# Mutations in a minibinder against outer membrane porin F

The target was bacterial outer membrane porin F.

Target sequence: MAEDLARFGRTRVYGINFDTDSAVIRAESKAVLDRIVTLLKADGSLKITVEGHTDNTGSLARNKALSQERADAVKAYLVKGGVDGARLRSVGYGSEKPVGNNGTAAGRAQNRRVELAKS

Starting binder: MSKKEKKLAKKLTKAIDKKFGKKYKKNYSKEEKEELLEILRISFEQYGFEEKVPKEYIEEIAAMILNGYEDFVPEKDRKELYKLIIEVLKKQ

The two are predicted to dock like this:
């Protein structure tokens, strides 16, 4: 996570899970979210865009809106964890930026992700 | 990549199949193995795991694995599935 941000200016985050068709963060996401909080508190110079991404199930418009709401929920979690909100932006890309094959369950799981990008 | 990742994937799919296979008339050991291998390969490479998932990463890796089952286990059983994945990882 920190190494990828330093080398590539971004990292893919898996394990932030939401209820179906919802921006409600599921409880099993706490471990990875708390790791992000720790990383951002350890380096106060980081400014981060939280990017929401979906697989291709559903409409483009719905996926864009849903991914924005999910990115906002993740940002809110980080702020509640003590990260200064001025360091954070949130954006939803819906299904527009796939990294896996949407024709397979494994590829869809890879696409259902949050990314952190240096601002 | 490693025999350890394949062994863990086999344990996980067998446990999931035993728990949910009859309930949902699916063979998780056959259908889910490739996805589990991919998740484990990414995790071991990204985190630098050598032999097994370290204790401090078990919950995070279980959440990643759980997400990979979104298409295969109904939402109402996700909490039970999460606990099962945790149990298997702890016994590794």
């Amino acid at each position: 996570m920190a190494e990828d941000l330093a080398r590539f200016g971004r990292t893919r985050v898996y394990g932030i899970n939401f209820d179906t068709d919802s921006a409600v963060i599921r409880a099993e996401s706490k471990a990875v979210l708390d790791r992000i909080v720790t990383l951002l508190k350890a380096d106060g110079s980081l400014k981060i865009t939280v990017e929401g991404h979906t697989d291709n199930t559903g409409s483009l418009a719905r996926n864009k809106a849903l991914s924005q709401e999910r990115a906002d929920a993740v940002k809110a979690y980080l702020v509640k964890g003590g990260v200064d909100g001025a360091r954070l932006r949130s954006v939803g890309y819906g299904s527009e930026k796939p990294v896996g094959n949407n024709g397979t369950a494994a590829g869809r799981a890879q696409n259902r992700r949050v990314e952190l990008a240096k601002s | 990549m490693s025999k350890k990742e394949k062994k863990l994937a086999k344990k996980l799919t067998k446990a999931i199949d035993k728990k949910f296979g009859k309930k949902y008339k699916k063979n998780y050991s056959k259908e889910e193995k490739e996805e589990l291998l991919e998740i484990l390969r990414i995790s071991f490479e990204q985190y630098g795991f050598e032999e097994k998932v370290p204790k401090e990463y078990i919950e995070e890796i279980a959440a990643m694995i759980l997400n990979g089952y979104e298409d295969f286990v109904p939402e109402k059983d996700r909490k039970e599935l999460y606990k099962l994945i945790i149990e298997v990882l702890k016994k590794q």

Every structure and effect reported here was computed rather than measured.

## Round 1: Q46L/G68R

Our model estimated that Q46L/G68R diminished binding, so the starting design remained the current lead. Binder Leu46, like Gln46, only grazed the target, while Arg68 found no steady partner. Nearby, binder Glu70 lost its salt bridge to target Arg112, perhaps disturbed by the added positive charge.

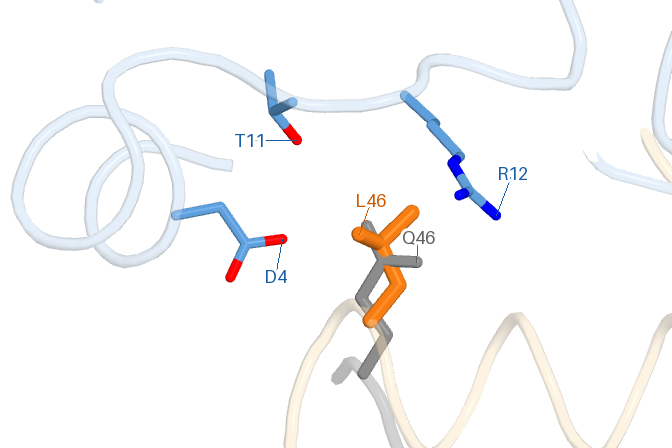
Q46L beside target Asp4, Thr11 and Arg12, with the old side chain gray, the new one orange and target residues blue. The close-ups each come from a single predicted structure, whose polar contacts are dashed; some don't hold up in repeat predictions, and the text doesn't count them.

## Round 2: A63R/N67E

Here is what A63R/N67E did: it sharply lowered predicted affinity. Binder Ala63 had nestled against target Gly15 and Glu28, while Asn67, also on helix 3, had hydrogen-bonded to target Ala109 and Arg112. The variant could not be placed reliably, leaving its contacts unknown.

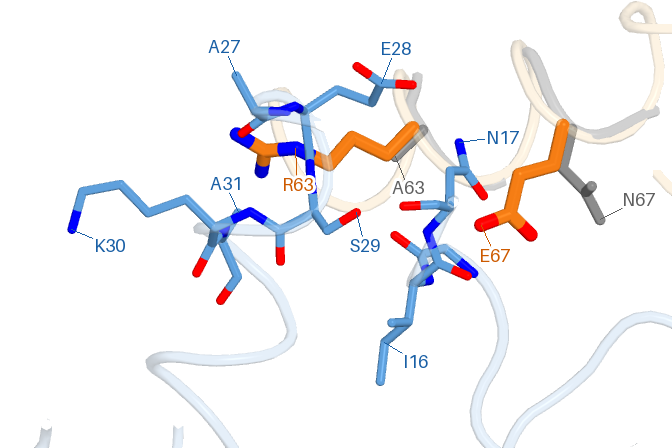
A63R/N67E laid onto the earlier pose, near target Gly15, Asn17 and Glu28.

## Round 3: D17E/V53A/R78W

Against the current lead, D17E/V53A/R78W likely won on predicted binding, and all three were kept. Binder positions 17 and 53 had no lasting target contact. On helix 4, Trp78 lay against target Arg26 as Arg78 had, but without the like charge. Relieving that repulsion plausibly helped, although R78W was not tested alone.

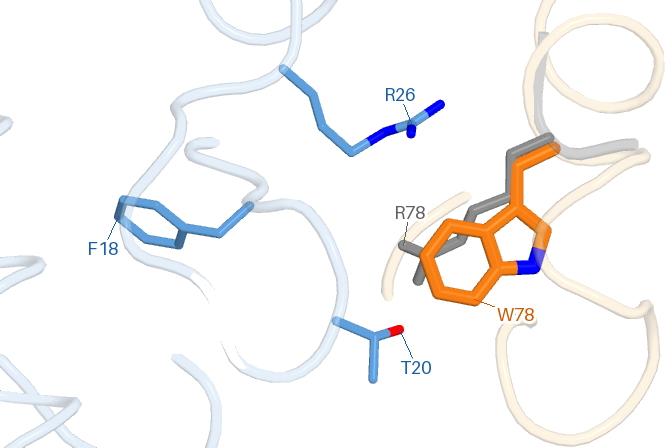
R78W beside target Phe18, Thr20 and Arg26.

## Round 4: A63R

When introduced alone, A63R severely impaired modelled binding. Binder Arg63 kept alanine's contacts and reached target Val32, but binder Tyr57 and Glu60 lost their packing against target Arg35 and Ala31, respectively. The long side chain probably crowded the seat of helix 3.

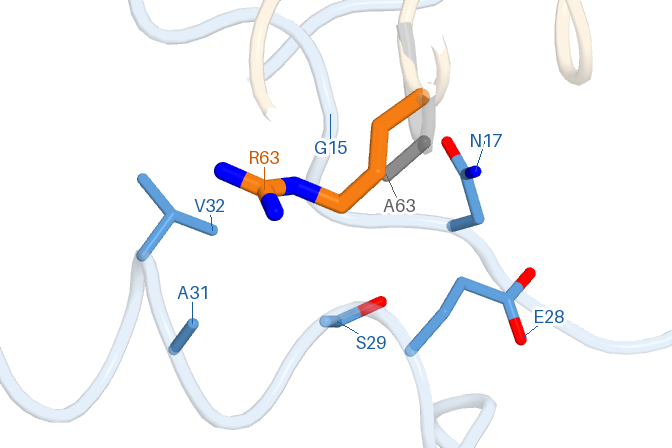
A63R among target Gly15, Asn17, Glu28 and Val32.

## Round 5: E32S/E75K

In the E32S/E75K variant, predicted recognition of the target was better, making it the current lead. Binder position 32 made no steady contact. In the binder's loop, Glu75 had hydrogen-bonded to target Thr20 but sat near the negative target Asp19. Lys75 instead rested against Asp19 and bonded to the backbone of target Phe18, apparently a better charge match despite nearby target Arg70.

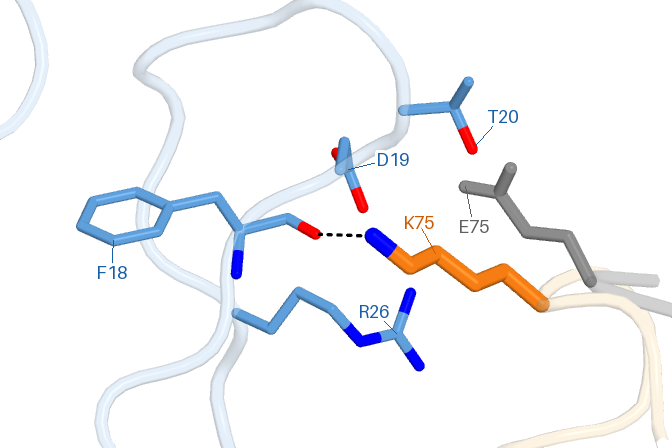
E75K beside target Phe18, Asp19 and Thr20.

## Round 6: L66K/Y82W

The L66K/Y82W variant looked like a far worse binder than the current lead in the predictions. Both binder positions still touched target Glu28, and Lys66 added a salt bridge to it. However, the lysine also approached the positive target Arg26, and binder Asn67 and Lys75 lost hydrogen bonds to the target backbone. Those costs may have outweighed the new bridge.

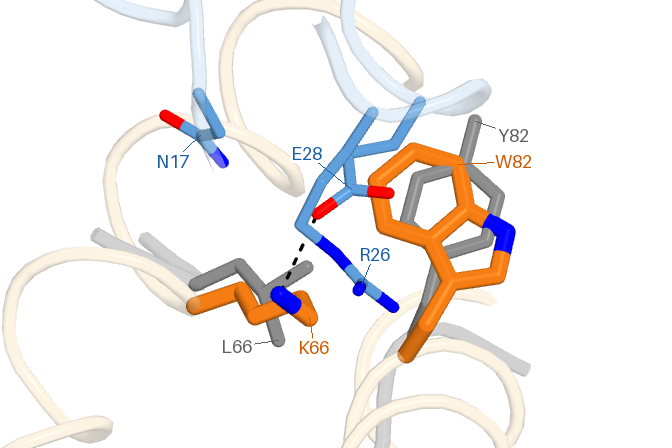
L66K/Y82W beside target Asn17, Arg26 and Glu28.

## Round 7: A63S/E70D

Our model estimated that A63S/E70D left binding about the same, and the pair was not kept. Binder Ser63 preserved alanine's packing and added hydrogen bonds to target Gly15, Asn17 and Glu28. Binder Asp70 retained the salt bridge to target Arg112. Serine seemed small enough to fit, though extra hydrogen bonds may only repay the cost of burying a hydroxyl.

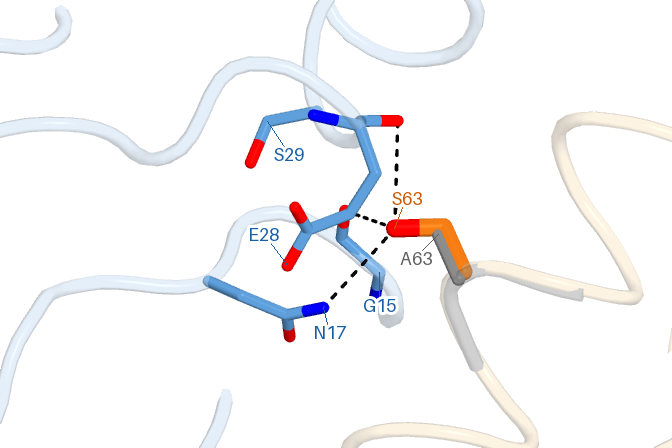
A63S among target Gly15, Asn17 and Glu28.

## Round 8: A63V/K75R

What A63V/K75R did was lower computed affinity greatly. Binder position 63 lost its backbone hydrogen bond to target Asn17, while binder Arg75 bonded to the backbone of target Phe18 and Asp19. Binder Asn67 and Glu70 also lost bonds to target Ala109 and Arg112, respectively. This round could not separate the two mutations.

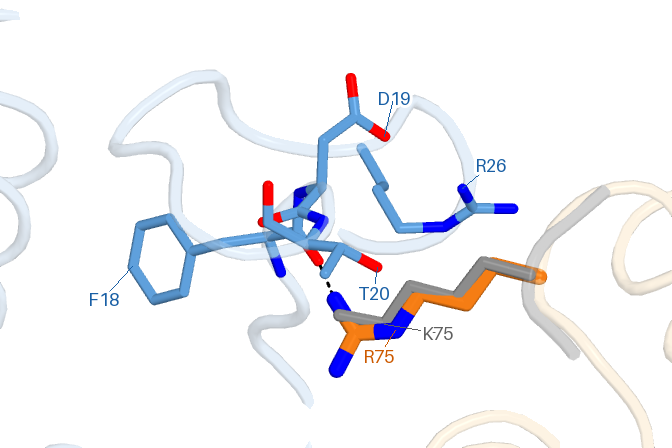
K75R beside target Phe18, Asp19 and Thr20.

## Round 9: T13I

Against the current lead, T13I was predicted to win on binding, and it was carried forward. Neither threonine nor isoleucine at this site on binder helix 1 steadily touched the target, so the contacts did not explain the gain.

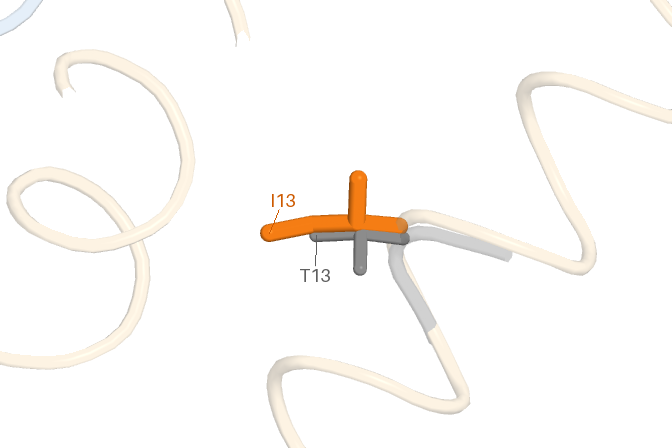
T13I, with no target residue close enough to be drawn.

## Round 10: E59L/D71W

Introducing E59L/D71W strongly impaired predicted binding, and no dependable complex emerged. Binder Glu59 had only brushed target Ala31, whereas binder Asp71 had formed a salt bridge with target Arg108. Replacing that acid with a bulky ring was a plausible, unisolated cause.

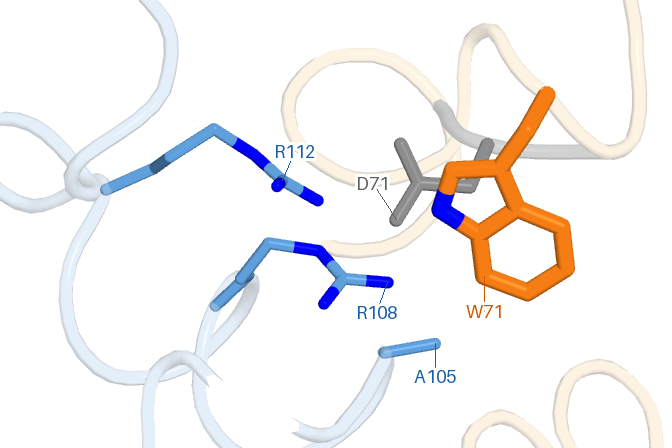
D71W laid onto the earlier pose, near target Ala105, Arg108 and Arg112.

## Round 11: K75E

In the K75E variant, modelled recognition of the target was poorer. This reversal restored the binder's hydrogen bonds to target Thr20 but put a negative charge back beside target Asp19. Binder Trp78 also lost contact with target Asn17. The single mutation supported lysine's contribution in round 5.

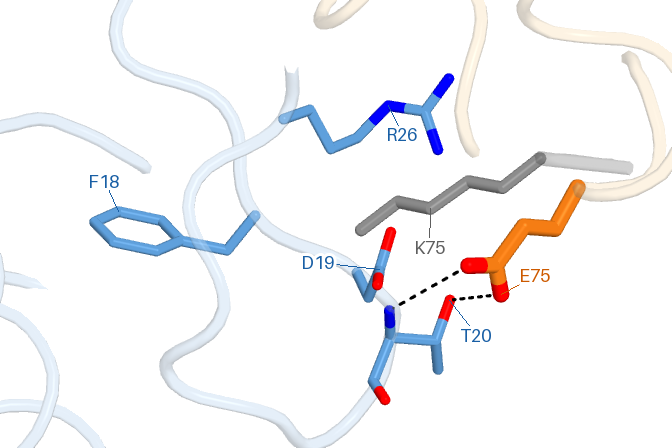
K75E beside target Phe18, Asp19 and Thr20.

## Round 12: Y57F/L66Y

As modelled, Y57F/L66Y looked like a much worse binder than the current lead, with no trustworthy placement. Binder Tyr57 had leaned on target Arg35, and binder Leu66 on target Glu28. Either the missing hydroxyl at 57 or the added bulk at 66 could have been responsible.

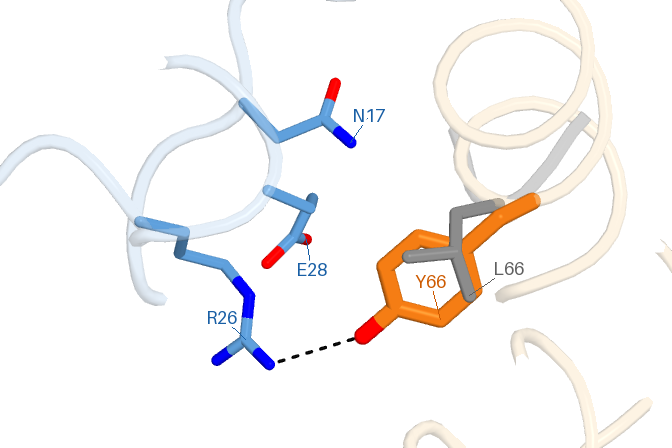
L66Y beside target Asn17, Arg26 and Glu28.

## Round 13: Q46R/G68P

Against the current lead, Q46R/G68P likely lost heavily on predicted binding. Binder Arg46 kept glutamine's hydrogen bond to the backbone of target Arg12. Binder Pro68 made no steady contact, and farther along the chain Phe72 and Lys75 lost packing against target Ala105 and Asp19. Proline's rigid backbone may have distorted the end of helix 3.

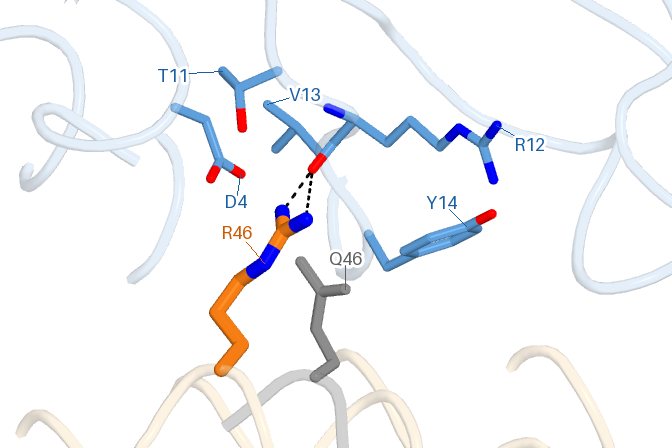
Q46R beside target Asp4, Arg12 and Tyr14.

## Round 14: E35R/I39M/E70Q

When introduced together, E35R/I39M/E70Q greatly impaired computed binding, and the binder shifted on the target. Binder position 35 left target Ala105 and brought a positive charge beside target Arg112. Binder position 39 moved from target Ala105 and Ala106 to Tyr14 and Ala109, while neutral binder Gln70 gave up the salt bridge. Target Arg112 thus traded an acidic partner for a presumably repulsive one.

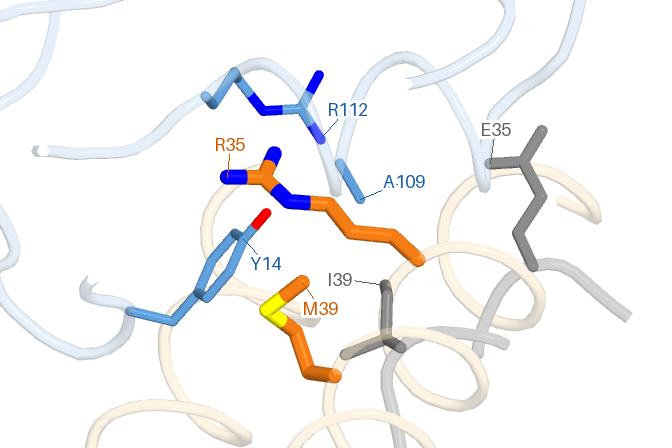
E35R/I39M near target Tyr14, Ala109 and Arg112, with the old binder laid onto the new pose.

## Round 15: M64K/L66F

In the M64K/L66F variant, predicted recognition was far poorer, and the binding arrangement was uncertain. Binder Met64 had lain against target Tyr14, and binder Leu66 against target Glu28. Burying a charge at 64 or fitting a ring at 66 may have disrupted this packing.

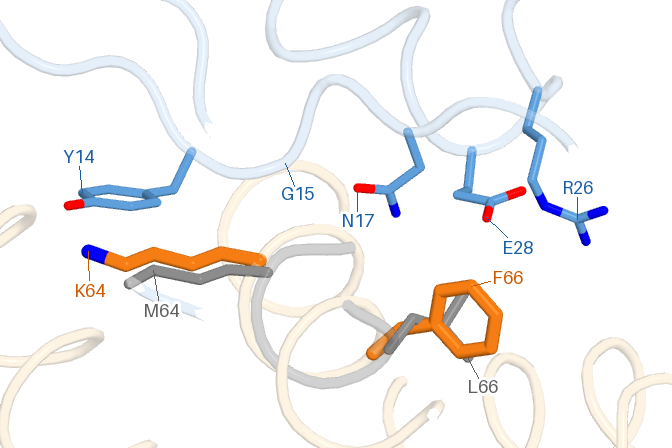
M64K/L66F beside target Tyr14, Arg26 and Glu28.

## Round 16: Q46V/G68Q

The Q46V/G68Q variant looked like a far weaker binder than the current lead, as computed. Binder Val46 could not make glutamine's hydrogen bond to the backbone of target Arg12, and binder Gln68 now pressed against target Ala109. Every replacement of Gly68 had fared poorly, suggesting a preference for glycine, but each came with a mutation at 46.

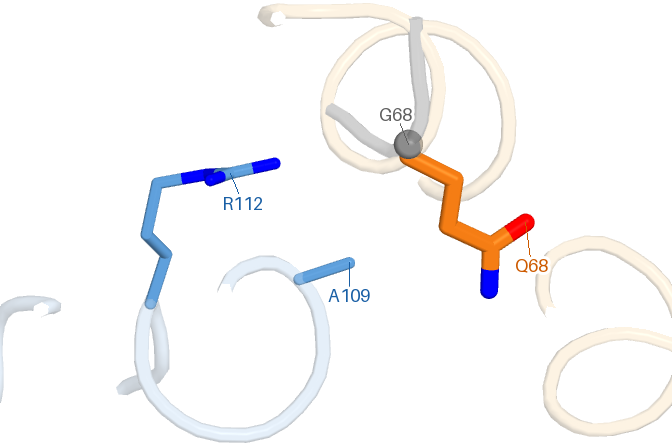
G68Q beside target Ala109 and Arg112.

## Round 17: A63V

Our model estimated that A63V alone greatly diminished binding. Binder Val63 kept alanine's contacts, but binder Glu60 lost packing against target Arg35, and binder Asn67 lost its bond to target Ala109. Even a small branched side chain seemed too bulky here, which could also account for round 8.

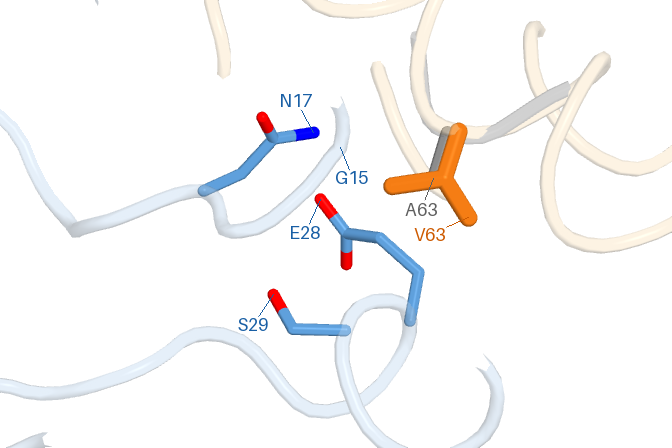
A63V among target Gly15, Asn17 and Glu28.

## Round 18: E35A/R41D

The effect of E35A/R41D was to lower predicted affinity. Binder Ala35 still touched target Ala105 but lacked glutamate's hydrogen bond to its backbone, and binder Ile39 slid from target Ala105 and Ala106 to Ala109. Binder position 41 had no steady contact, so E35A seemed the likelier cause.

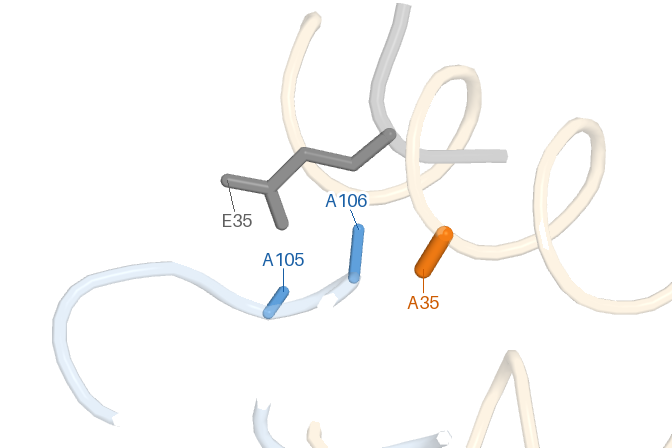
E35A near target Ala105 and Ala106, with the old binder laid onto the new pose.

## Round 19: E35R

Against the current lead, E35R was expected to lose on binding by a wide margin. With binder Glu35 no longer there to meet target Ala105, no reliable complex was found. A long, positive side chain probably suited this region near target Arg112 poorly, consistent with round 14.

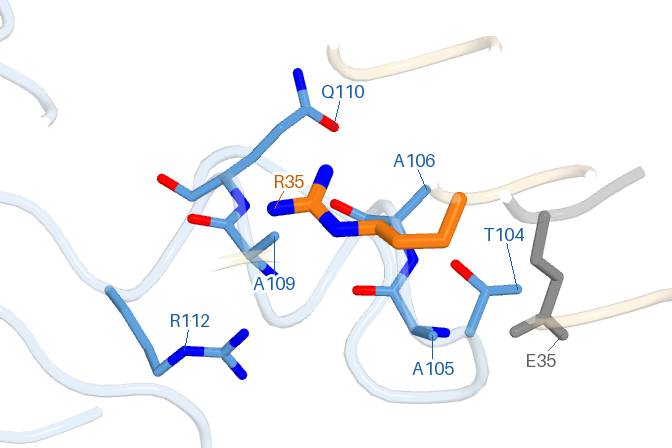
E35R laid onto the earlier pose, near target Ala105, Ala106 and Arg112.

## The final design

The best design came from round 9 and carried T13I/D17E/E32S/V53A/E75K/R78W. It was predicted to bind far better than the start, with a confidently modelled interface.

Final binder: MSKKEKKLAKKLIKAIEKKFGKKYKKNYSKESKEELLEILRISFEQYGFEEKAPKEYIEEIAAMILNGYEDFVPKKDWKELYKLIIEVLKKQ

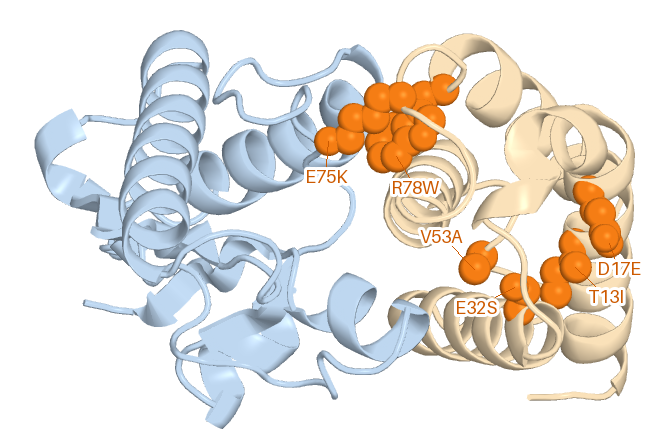
The final complex, with the target pale blue, the binder pale orange and side chains that differ from the start as orange spheres.

## What the target wants from a binder

The predictions favored a closely seated binder helix 3. Its Tyr57 and Glu60 met target Arg35, its Met64 covered target Tyr14, its Leu66 lay against target Glu28, and its Asn67 hydrogen-bonded to target Ala109 and Arg112. Binder position 63 needed a very small side chain, alanine or possibly serine.

Around that helix, they favored matched charges: acids at binder 70 and 71 facing target Arg112 and Arg108, lysine at binder 75 beside target Asp19, and probably neutral tryptophan at binder 78 against target Arg26. On binder helix 2, Glu35 and Ile39 supplied a hydrogen bond and packing around target Ala105.

The clearest things to avoid in the binder were valine or arginine at 63, arginine at 35 and glutamate at 75. The predictions also disfavored lysine or aromatic rings at 66 and replacements of Gln46 and Gly68, though only in combined mutations.